Shaping a nanobody against a SocA-like antitoxin

The target is a bacterial antitoxin SocA-like Panacea domain-containing protein: MQPWYNSRKAAQIAAFFAIREGGRIAVLKAVKLIYLSERRFMNAFDSSMLRDQLVSMEHGPVNSITLNQINGLTDNKDEWSEFVTDREDHCYSIPNSGMNVDRLDELSRAEIQTLEETWTEFGHMDQWQIRDYTHDNCPEWEDPDFSSQPIPYSRVFKFLGKAEPEELEKKIVRERTLDAIFHT

The starting binder is a nanobody: QVQLQESGGGLVQPGGSLRLSCSASGSLSSLDAVGWYRQALGKQRELVANILLGGITNYIDSVKGRFTISRDNAKNMVYLQMNSLKPEDTAVYFCNALKFAFLGDDDDYNYWGQGTQVTVSS

Computed backbone of the complex, before any changes:
């Protein structure tokens, strides 16, 4: 696991969307909502919630470390499984029906508001409608032609219209470095 | 469908090096995980190293610092550089490719190569 990545926080973001979907959510829908939430947060705050490694895939942009977590491909499952079940039938769920947004204590008020706004805008769409939206409306995504490609944070900030996208990317990299040092 | 073929196994003395190669008939970069497992005689197959989405690499503790996994997407190749080999590294090494599909899309798949023997003996 990358030393700067907060798995418990990522699990709570994933859990937020499962809660809103009624307890269980299709993986593709969830990963598109998570990406669009990051994009919204970056636009509003010039920062990232997870500082994940962003990747272009066939079905649109994705937070790659978070998807690896959803697919059960990482070692720190205890932090993840507190909030998100193992992937089953291309879906994941909250672990019990009593889980609610009040339990998501890794998320700031601004982050919860960003997730709520993303759900309000896109939550009515099915996974393919959201995927198509990201193809059409996330110009930082480049069709990987049967591969996957990194999406630099500066490319996202550029297409969000930020004045100094490379400086904002340097901020993300510095925040990762600080997180890795202080996250023992 | 993806076909995997390993090469580079052989007999080597302790402390020696080998480089395993895995060629794929389909794109490696569309996969969720690609890597190497090994199975010693009488033991269960175990993960050695893999590359996940986003370029994240993982190694079991017994090979850290000695083995390096890499890939060349342009050539559809995955490599395992094995240095400072020990008799306990003796096993059949298998290339593996894994893809998780989405609901209403293709099925998940988990593909294995035929294996290549690595023998470390004095």
């Amino acid at each position: 696991m990358q030393p700067w990545y907060n798995s418990r926080k990522a699990a709570q973001i994933a859990a937020f969307f499962a809660i809103r979907e009624g307890g269980r959510i299709a993986v593709l829908k969830a990963v598109k909502l998570i990406y669009l939430s990051e994009r919204r947060f970056m636009n509003a705050f010039d920062s990232s919630m997870l500082r994940d490694q962003l990747v272009s895939m066939e079905h649109g942009p994705v937070n790659s470390i978070t998807l690896n977590q959803i697919n059960g491909l990482t070692d720190n499952k205890d932090e993840w499984s507190e909030f998100v079940t193992d992937r089953e039938d291309h879906c994941y769920s909250i672990p019990n029906s009593g889980m609610n947004v009040d339990r998501l204590d890794e998320l700031s008020r601004a982050e919860i508001q960003t997730l709520e706004e993303t759900w309000t805008e896109f939550g009515h769409m099915d996974q393919w409608q959201i995927r198509d939206y990201t193809h059409d409306n996330c110009p930082e995504w480049e069709d990987p032609d049967f591969s996957s490609q990194p999406i630099p944070y500066s490319r996202v900030f550029k297409f969000l219209g930020k004045a100094e996208p490379e400086e904002l990317e340097k901020k993300i990299v510095r925040e990762r470095t600080l997180d890795a040092i202080f996250h023992t | 469908q993806v076909q995997l073929q390993e090469s580079g196994g052989g007999l080597v003395q302790p402390g020696g090096s080998l480089r395993l190669s895995c060629s794929a008939s389909g794109s490696l970069s569309s996969l969720d995980a690609v890597g190497w497992y090994r199975q010693a005689l009488g033991k269960q197959r175990e993960l050695v190293a893999n590359i996940l989405l986003g370029g994240i690499t993982n190694y079991i503790d017994s090979v850290k610092g000695r083995f390096t996994i890499s890939r060349d997407n342009a050539k559809n190749m995955v490599y395992l550089q094995m240095n400072s080999l020990k008799p306990e590294d003796t096993a059949v090494y298998f290339c593996n490719a894994l893809k998780f599909a989405f609901l209403g899309d293709d099925d998940d798949y988990n593909y294995w190569g035929q294996g290549t023997q690595v023998t470390v003996s004095s």

At the site, the binder's CDR1 lies along a target loop at Phe146 to Ser148. CDR2 meets target Met57, Leu73 and the helix bearing Leu67 and Asn68, while CDR3 reaches target Leu28, His59, Arg87, His90 and Trp128. Numbering is sequential along each chain, not by an antibody scheme.

Nothing here is measured: the structures are predicted, and each outcome comes from comparing the scores of modelled interfaces. Each candidate makes substitutions in the incumbent, the best binder so far, and is judged against it.

1. Q: Binder Ser29 in CDR1 touches target Ser147 and hydrogen-bonds to Phe146 and Ser148. What does S29D do? A: The score is level, and the incumbent stays. Asp29 only grazes target Asp145, Phe146 and Ser147, so the lost bonds seem to count for little here.

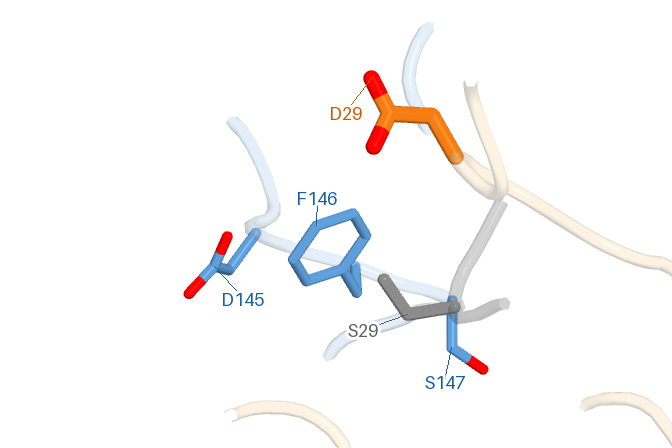
S29D near target Asp145, Phe146 and Ser147, with the old binder overlaid on the new pose, old side chain gray, new orange and target blue. In every panel, a dashed line is a polar contact in that particular model; some don't hold up in repeat predictions, and the text doesn't count them.

2. Q: Next door, binder Ser30 brushes target Phe146. How does S30L fare? A: It ties and is set aside. Leu30 rests against target Pro144, but binder Asp32 loses its hydrogen bond to target Asn71, perhaps an even trade.

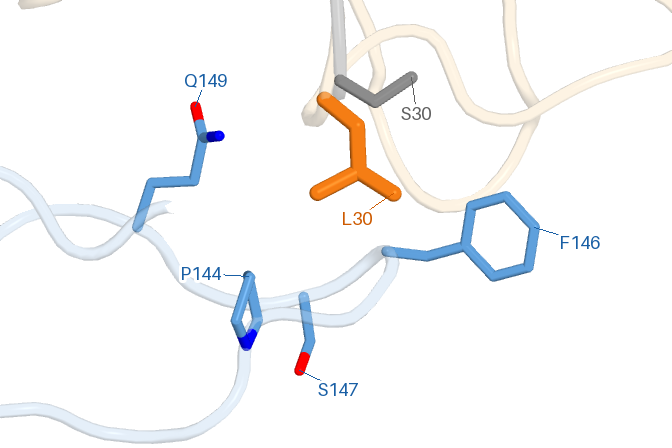
S30L with target Pro144, Phe146 and Ser147.

3. Q: Binder Ser27 skims target Phe146, and Asn58 in CDR2 has no lasting contact. What of S27P with N58Q? A: The candidate is superior by the score and becomes the incumbent. Pro27 makes no stable contact, while the longer Gln58 hydrogen-bonds to the backbone of target Leu73. That bond may help, as may proline's stiffening of CDR1; the two are not separated.

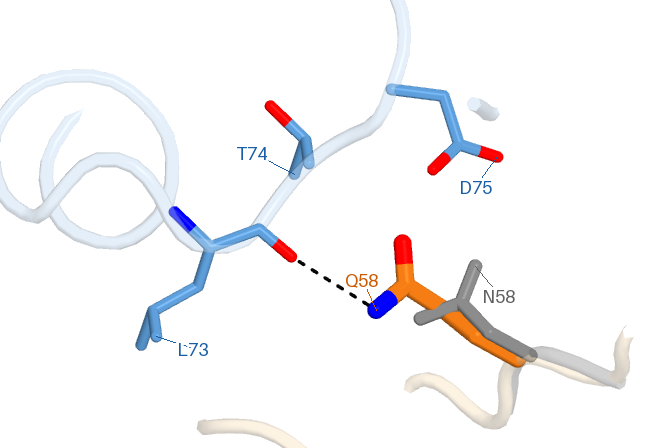
N58Q with target Leu73, Thr74 and Asp75.

4. Q: Binder Leu52 in CDR2 lies against target Asn68 and Leu73. What follows from L52S? A: An inferior score, so leucine stays. Ser52 hydrogen-bonds to target Asn68 but leaves Leu73, and binder Gln58 loses its bond. A small polar group probably cannot replace the nonpolar cover.

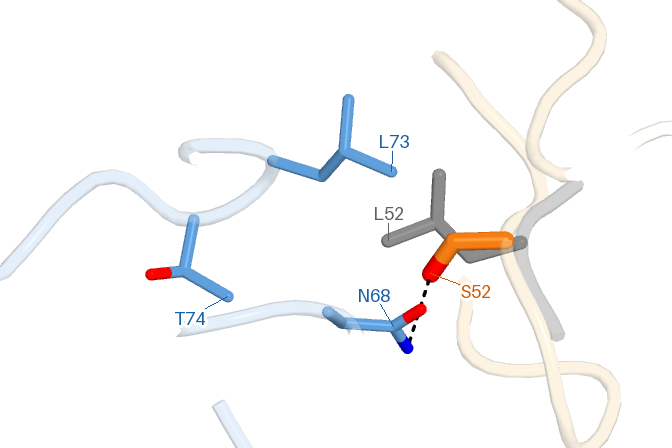
L52S with target Asn68, Leu73 and Thr74.

5. Q: Binder Leu53 touches target Met57 and Leu67, and its backbone bonds to Asn68. How does L53F compare? A: It proves superior and is carried forward. Phe53 keeps those contacts and adds target Val55, Val62, Ser64 and Ser148, while binder Ser29 gains hydrogen bonds to target Ser147 and Ser148. The broad ring appears to fill a largely hydrophobic pocket more completely.

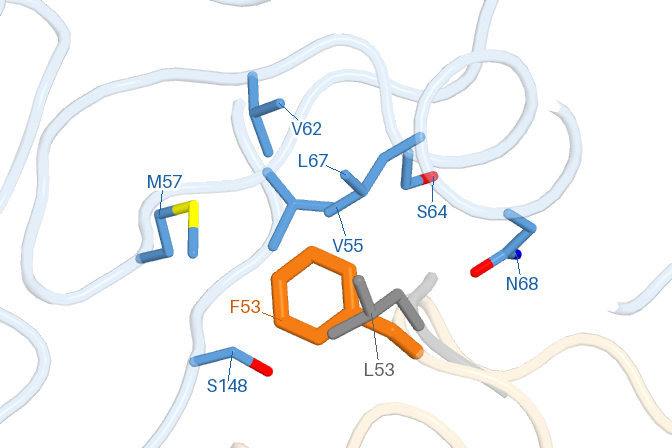
L53F among target Val55, Met57, Val62, Ser64 and Leu67.

6. Q: Binder Phe53 occupies that pocket; in CDR3, Phe100 lies on target Asn71, Leu73 and Arg87, and Asp106 has no regular partner. What about F53I, F100L and D106E? A: By the score, the trio is inferior and is dropped. Ile53 packs against target Met57 alone, Leu100 leaves Arg87, and Glu106 hydrogen-bonds to His59. The lost packing likely outweighs the new bond.

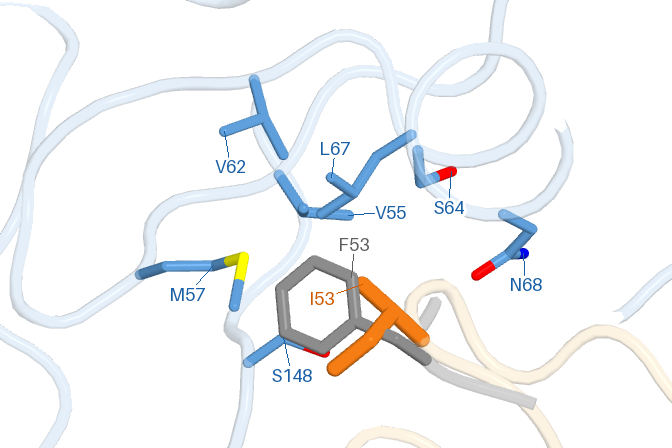
F53I with target Val55, Met57, Val62 and Leu67.

7. Q: Binder Asp105 bonds to target His59 and touches Trp128, and binder Asp108 forms a salt bridge with target Arg87. What if D105S and D108E accompany F53W in the pocket? A: The incumbent holds against an inferior candidate. Trp53 misses target Val55 and Val62, Ser105 loses its partners, and Glu108 merely brushes His90, with no salt bridge. Any of these could be responsible.

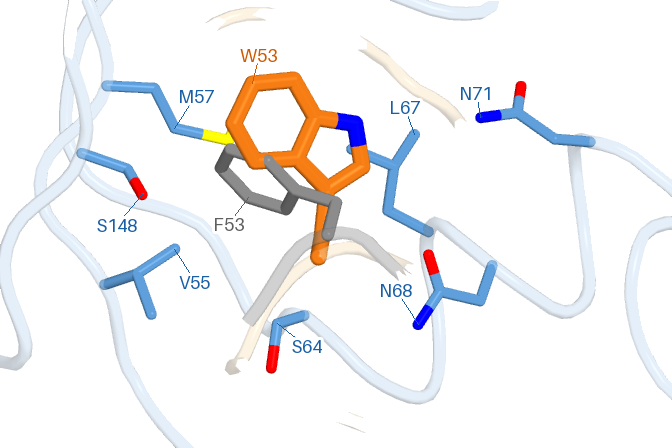
F53W with target Met57, Ser64, Leu67 and Ser148.

8. Q: Binder Ser29 bonds to target Ser147 and Ser148, Phe100 covers target Asn71, Leu73 and Arg87, and Phe102 meets target Val27, Leu28, Met57 and His59. What do S29L, F100Y and F102L yield? A: The result is inferior and is not kept. Leu29 trades hydrogen bonds for packing, Tyr100 keeps the same neighbours, and Leu102 leaves target Val27. Binder Leu103 also loses its backbone bond to target Gln127, hinting at a shift in CDR3.

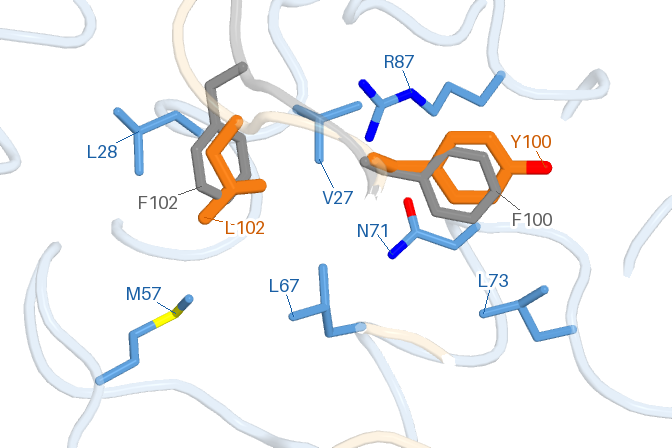
F102L and F100Y with target Val27, Leu28, Leu73 and Arg87.

9. Q: Binder Ala101 hydrogen-bonds through its backbone to target Arg87 and His90. What is the effect of A101V? A: Valine is inferior by the score, and alanine remains. Both bonds survive, and only the distant contact of binder Pro27 with target Phe146 goes. The contacts offer little explanation, though a branched side chain might strain the loop.

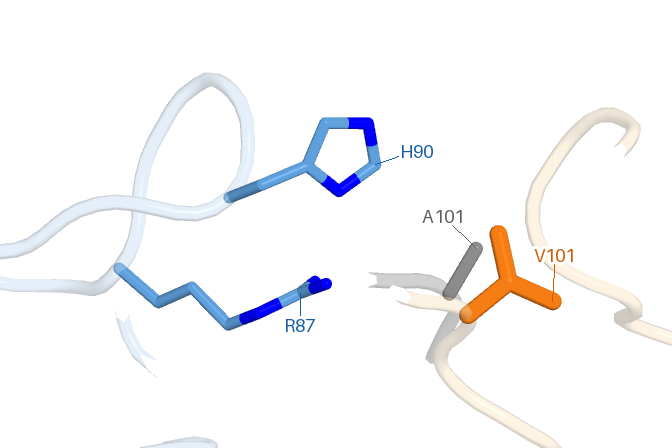
A101V with target Arg87 and His90.

10. Q: Binder Phe102 sits against target Val27, Leu28, Met57 and His59. How does F102L do alone? A: It scores as inferior, so phenylalanine stays. Leu102 touches the same residues, but binder Leu103 moves off target His90 and loses its bond to Gln127. The ring probably fills this space better and helps position its neighbour.

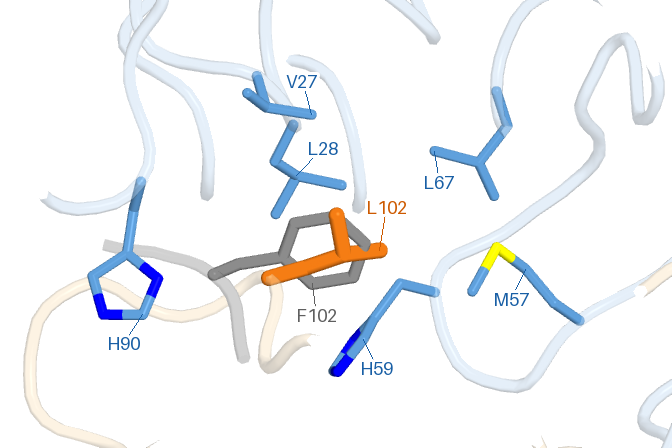
F102L with target Val27, Leu28, Met57 and His59.

11. Q: Binder Ser29 bonds to target Ser147 and Ser148, while Gly54 in CDR2 lightly touches target Gln53, Val55 and Ser64. What comes of S29T with G54H? A: This pair is far inferior and is discarded. Thr29 bonds to the backbone of target Phe146 instead; His54 presses against Val55 and hydrogen-bonds to Ser64. Despite those contacts, histidine may crowd the site or disturb a turn that needs glycine.

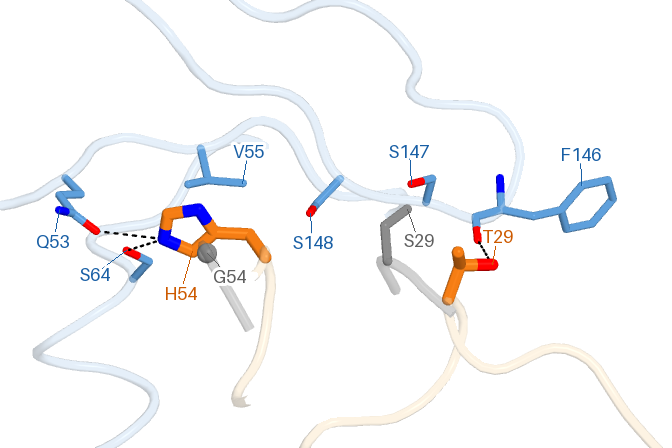
G54H and S29T with target Val55, Ser64, Phe146 and Ser147.

12. Q: Binder Gln58 bonds to target Leu73, Phe102 lies by target Leu28 and Met57, and Asp105 bonds to target His59. Where do Q58I, F102H and D105Q lead? A: To an inferior score, with the incumbent unchanged. Ile58 touches target Asp75, His102 meets only Leu28 and Trp128, and Gln105 just Trp128. Both hydrogen bonds and the Arg87 salt bridge vanish, and histidine may be too polar for this patch.

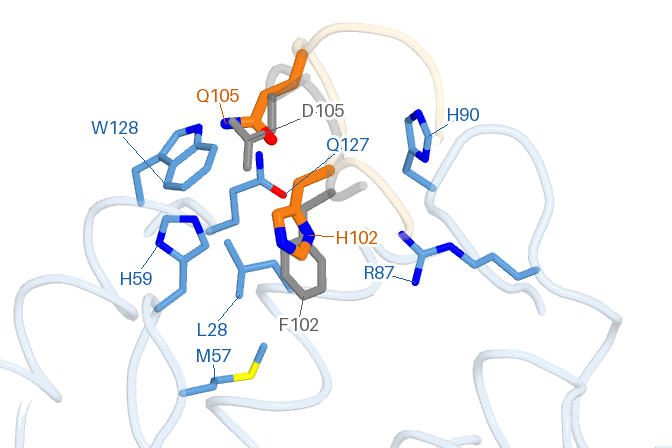
F102H and D105Q with target Leu28, Met57, His59 and Trp128.

13. Q: Binder Phe53 spans the pocket around target Val55, Met57 and Leu67. What does F53I do by itself? A: The score marks it inferior, and it is rejected. Ile53 keeps the backbone bond to target Asn68 but packs only on Met57, and binder Ser29 loses its bonds to target Ser147 and Ser148. Isoleucine evidently leaves the pocket underfilled.

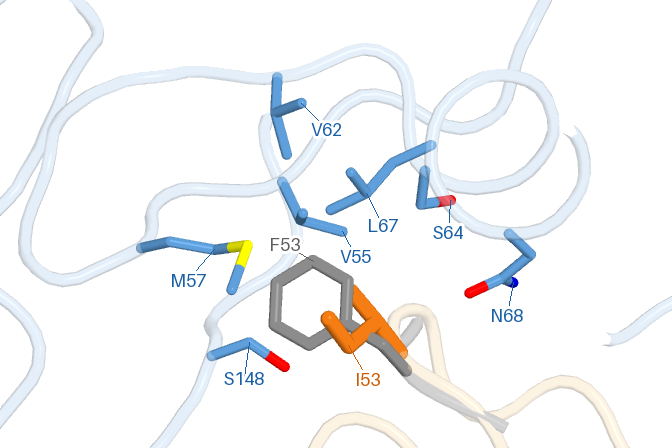
F53I with target Met57, Val62, Leu67 and Asn68.

14. Q: Binder Gly54 lies close to target Val55 and Ser64; Leu103 touches target His90 and bonds through its backbone to Gln127. What happens with G54L and L103Y? A: The candidate is far inferior and goes no further. No reliable pose emerges, so its contacts are uncertain. Both steep drops so far replace Gly54, which casts suspicion on bulk there without proving the case.

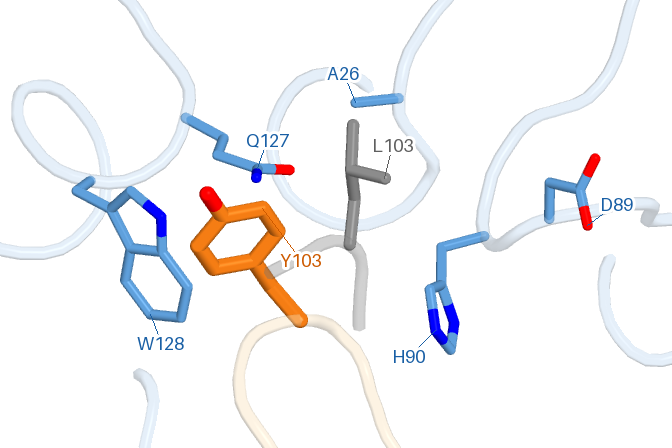
L103Y with target Ala26, His90, Gln127 and Trp128.

15. Q: Binder Phe100 rests on target Asn71, Leu73 and Arg87. What does F100Y do alone? A: The two are on a par, and the incumbent is retained. Tyr100 has the same partners, and its hydroxyl seems to add nothing.

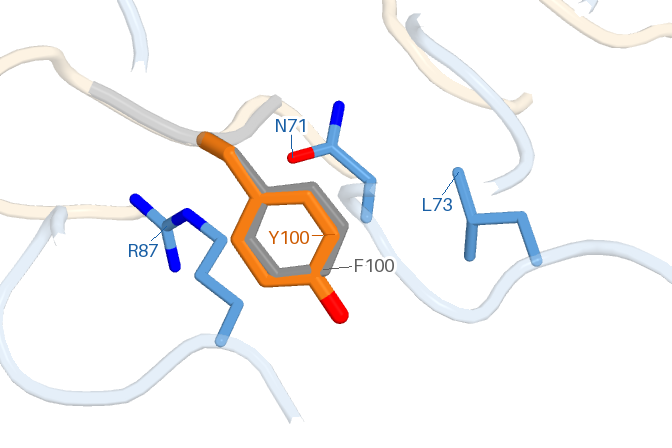
F100Y with target Asn71, Leu73 and Arg87.

16. Q: Binder Ser29 bonds to the target's Ser147 loop, while Phe53 and Phe102 both touch target Met57. How do S29A, F53I and F102L fare together? A: They are inferior by the score, and none is kept. Ala29 simply touches target Ser147, Ile53 packs only on Met57, and Leu102 leaves Val27 and Met57 while gaining Trp128. Each ring removal is already costly alone, so alanine need not be at fault.

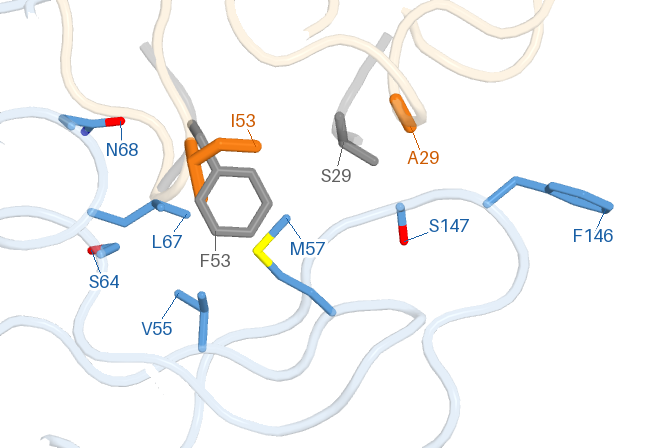
F53I and S29A with target Met57, Leu67, Phe146 and Ser147.

17. Q: Binder Leu52 and Phe100 both touch target Leu73, and binder Asp108 pairs with target Arg87. What of L52N, F100Y and D108W? A: A far inferior score leaves the incumbent in place. The binder cannot be placed with confidence. Since F100Y alone is neutral, the likelier causes are polarity at 52, loss of the charge at 108, or both.

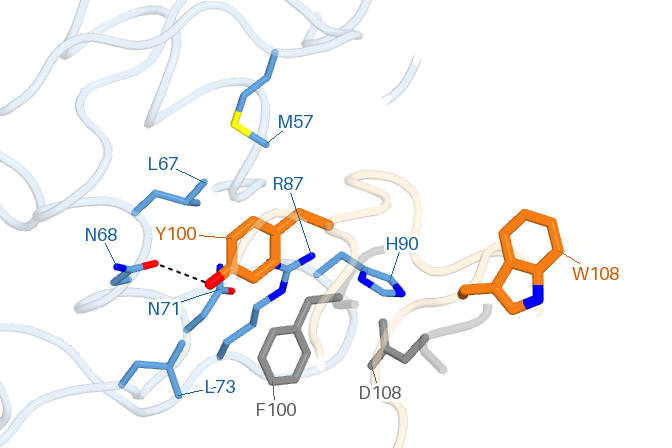
F100Y and D108W with target Asn71, Leu73, Arg87 and His90.

18. Q: Binder Ile56 in CDR2 touches target Gln2, Gln53 and Ile65, Phe100 covers target Asn71, Leu73 and Arg87, and Ala101's backbone bonds to target Arg87 and His90. What do I56D, F100L and A101G bring? A: The candidate is superior by the score and takes over. Asp56 hydrogen-bonds to both target glutamines, Gly101 keeps the backbone bonds, and Leu100 leaves target Leu73, which binder Leu98 now meets. Aspartate plausibly suits those amides better than isoleucine, but no substitution can claim the gain alone.

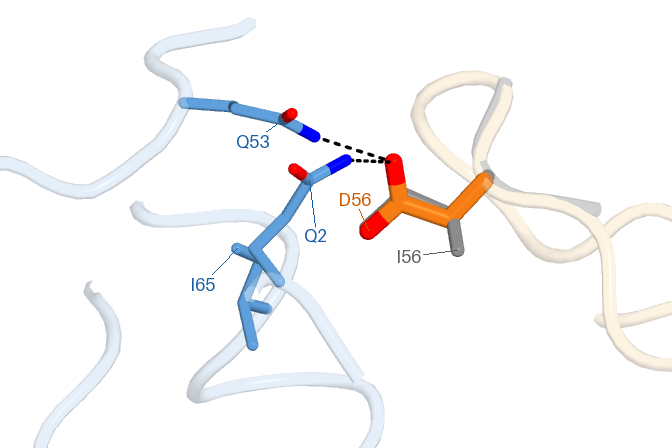
I56D with target Gln2, Gln53 and Ile65.

That candidate is the best overall, far superior to the start by the score and with a confidently predicted interface. It carries S27P, L53F, I56D, N58Q, F100L and A101G: QVQLQESGGGLVQPGGSLRLSCSASGPLSSLDAVGWYRQALGKQRELVANILFGGDTQYIDSVKGRFTISRDNAKNMVYLQMNSLKPEDTAVYFCNALKLGFLGDDDDYNYWGQGTQVTVSS

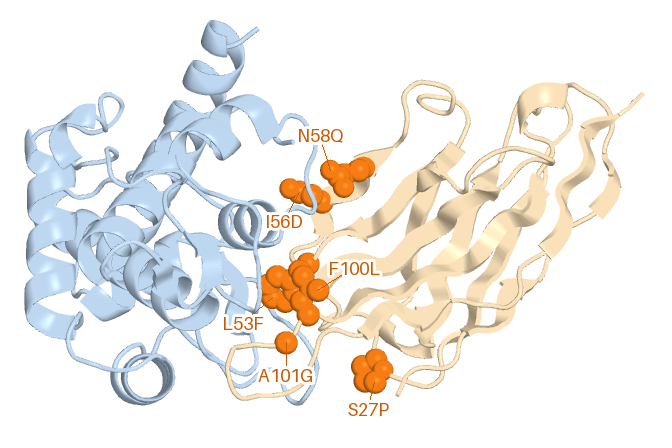
The final complex, target pale blue and binder pale orange, with side chains that differ from the start as orange spheres.

What does this target want? The predictions favor two phenylalanines on the binder: one at 53, in the pocket of target Val55, Met57, Val62 and Leu67, and one at 102, against target Leu28, Met57 and His59. They also favor leucine at 52 beside target Leu73 and a small residue at 101, whose backbone bonds to target Arg87 and His90.

On the weaker evidence of combined substitutions, they favor binder Asp56 facing target Gln2 and Gln53, Gln58 reaching the backbone of target Leu73, Asp108 paired with target Arg87, and glycine at 54. Binder positions 29, 30 and 100 tolerate some change. For predicted binding, avoid smaller aliphatic residues in place of either ring, polar residues at 52, valine at 101 and, probably, bulk at 54.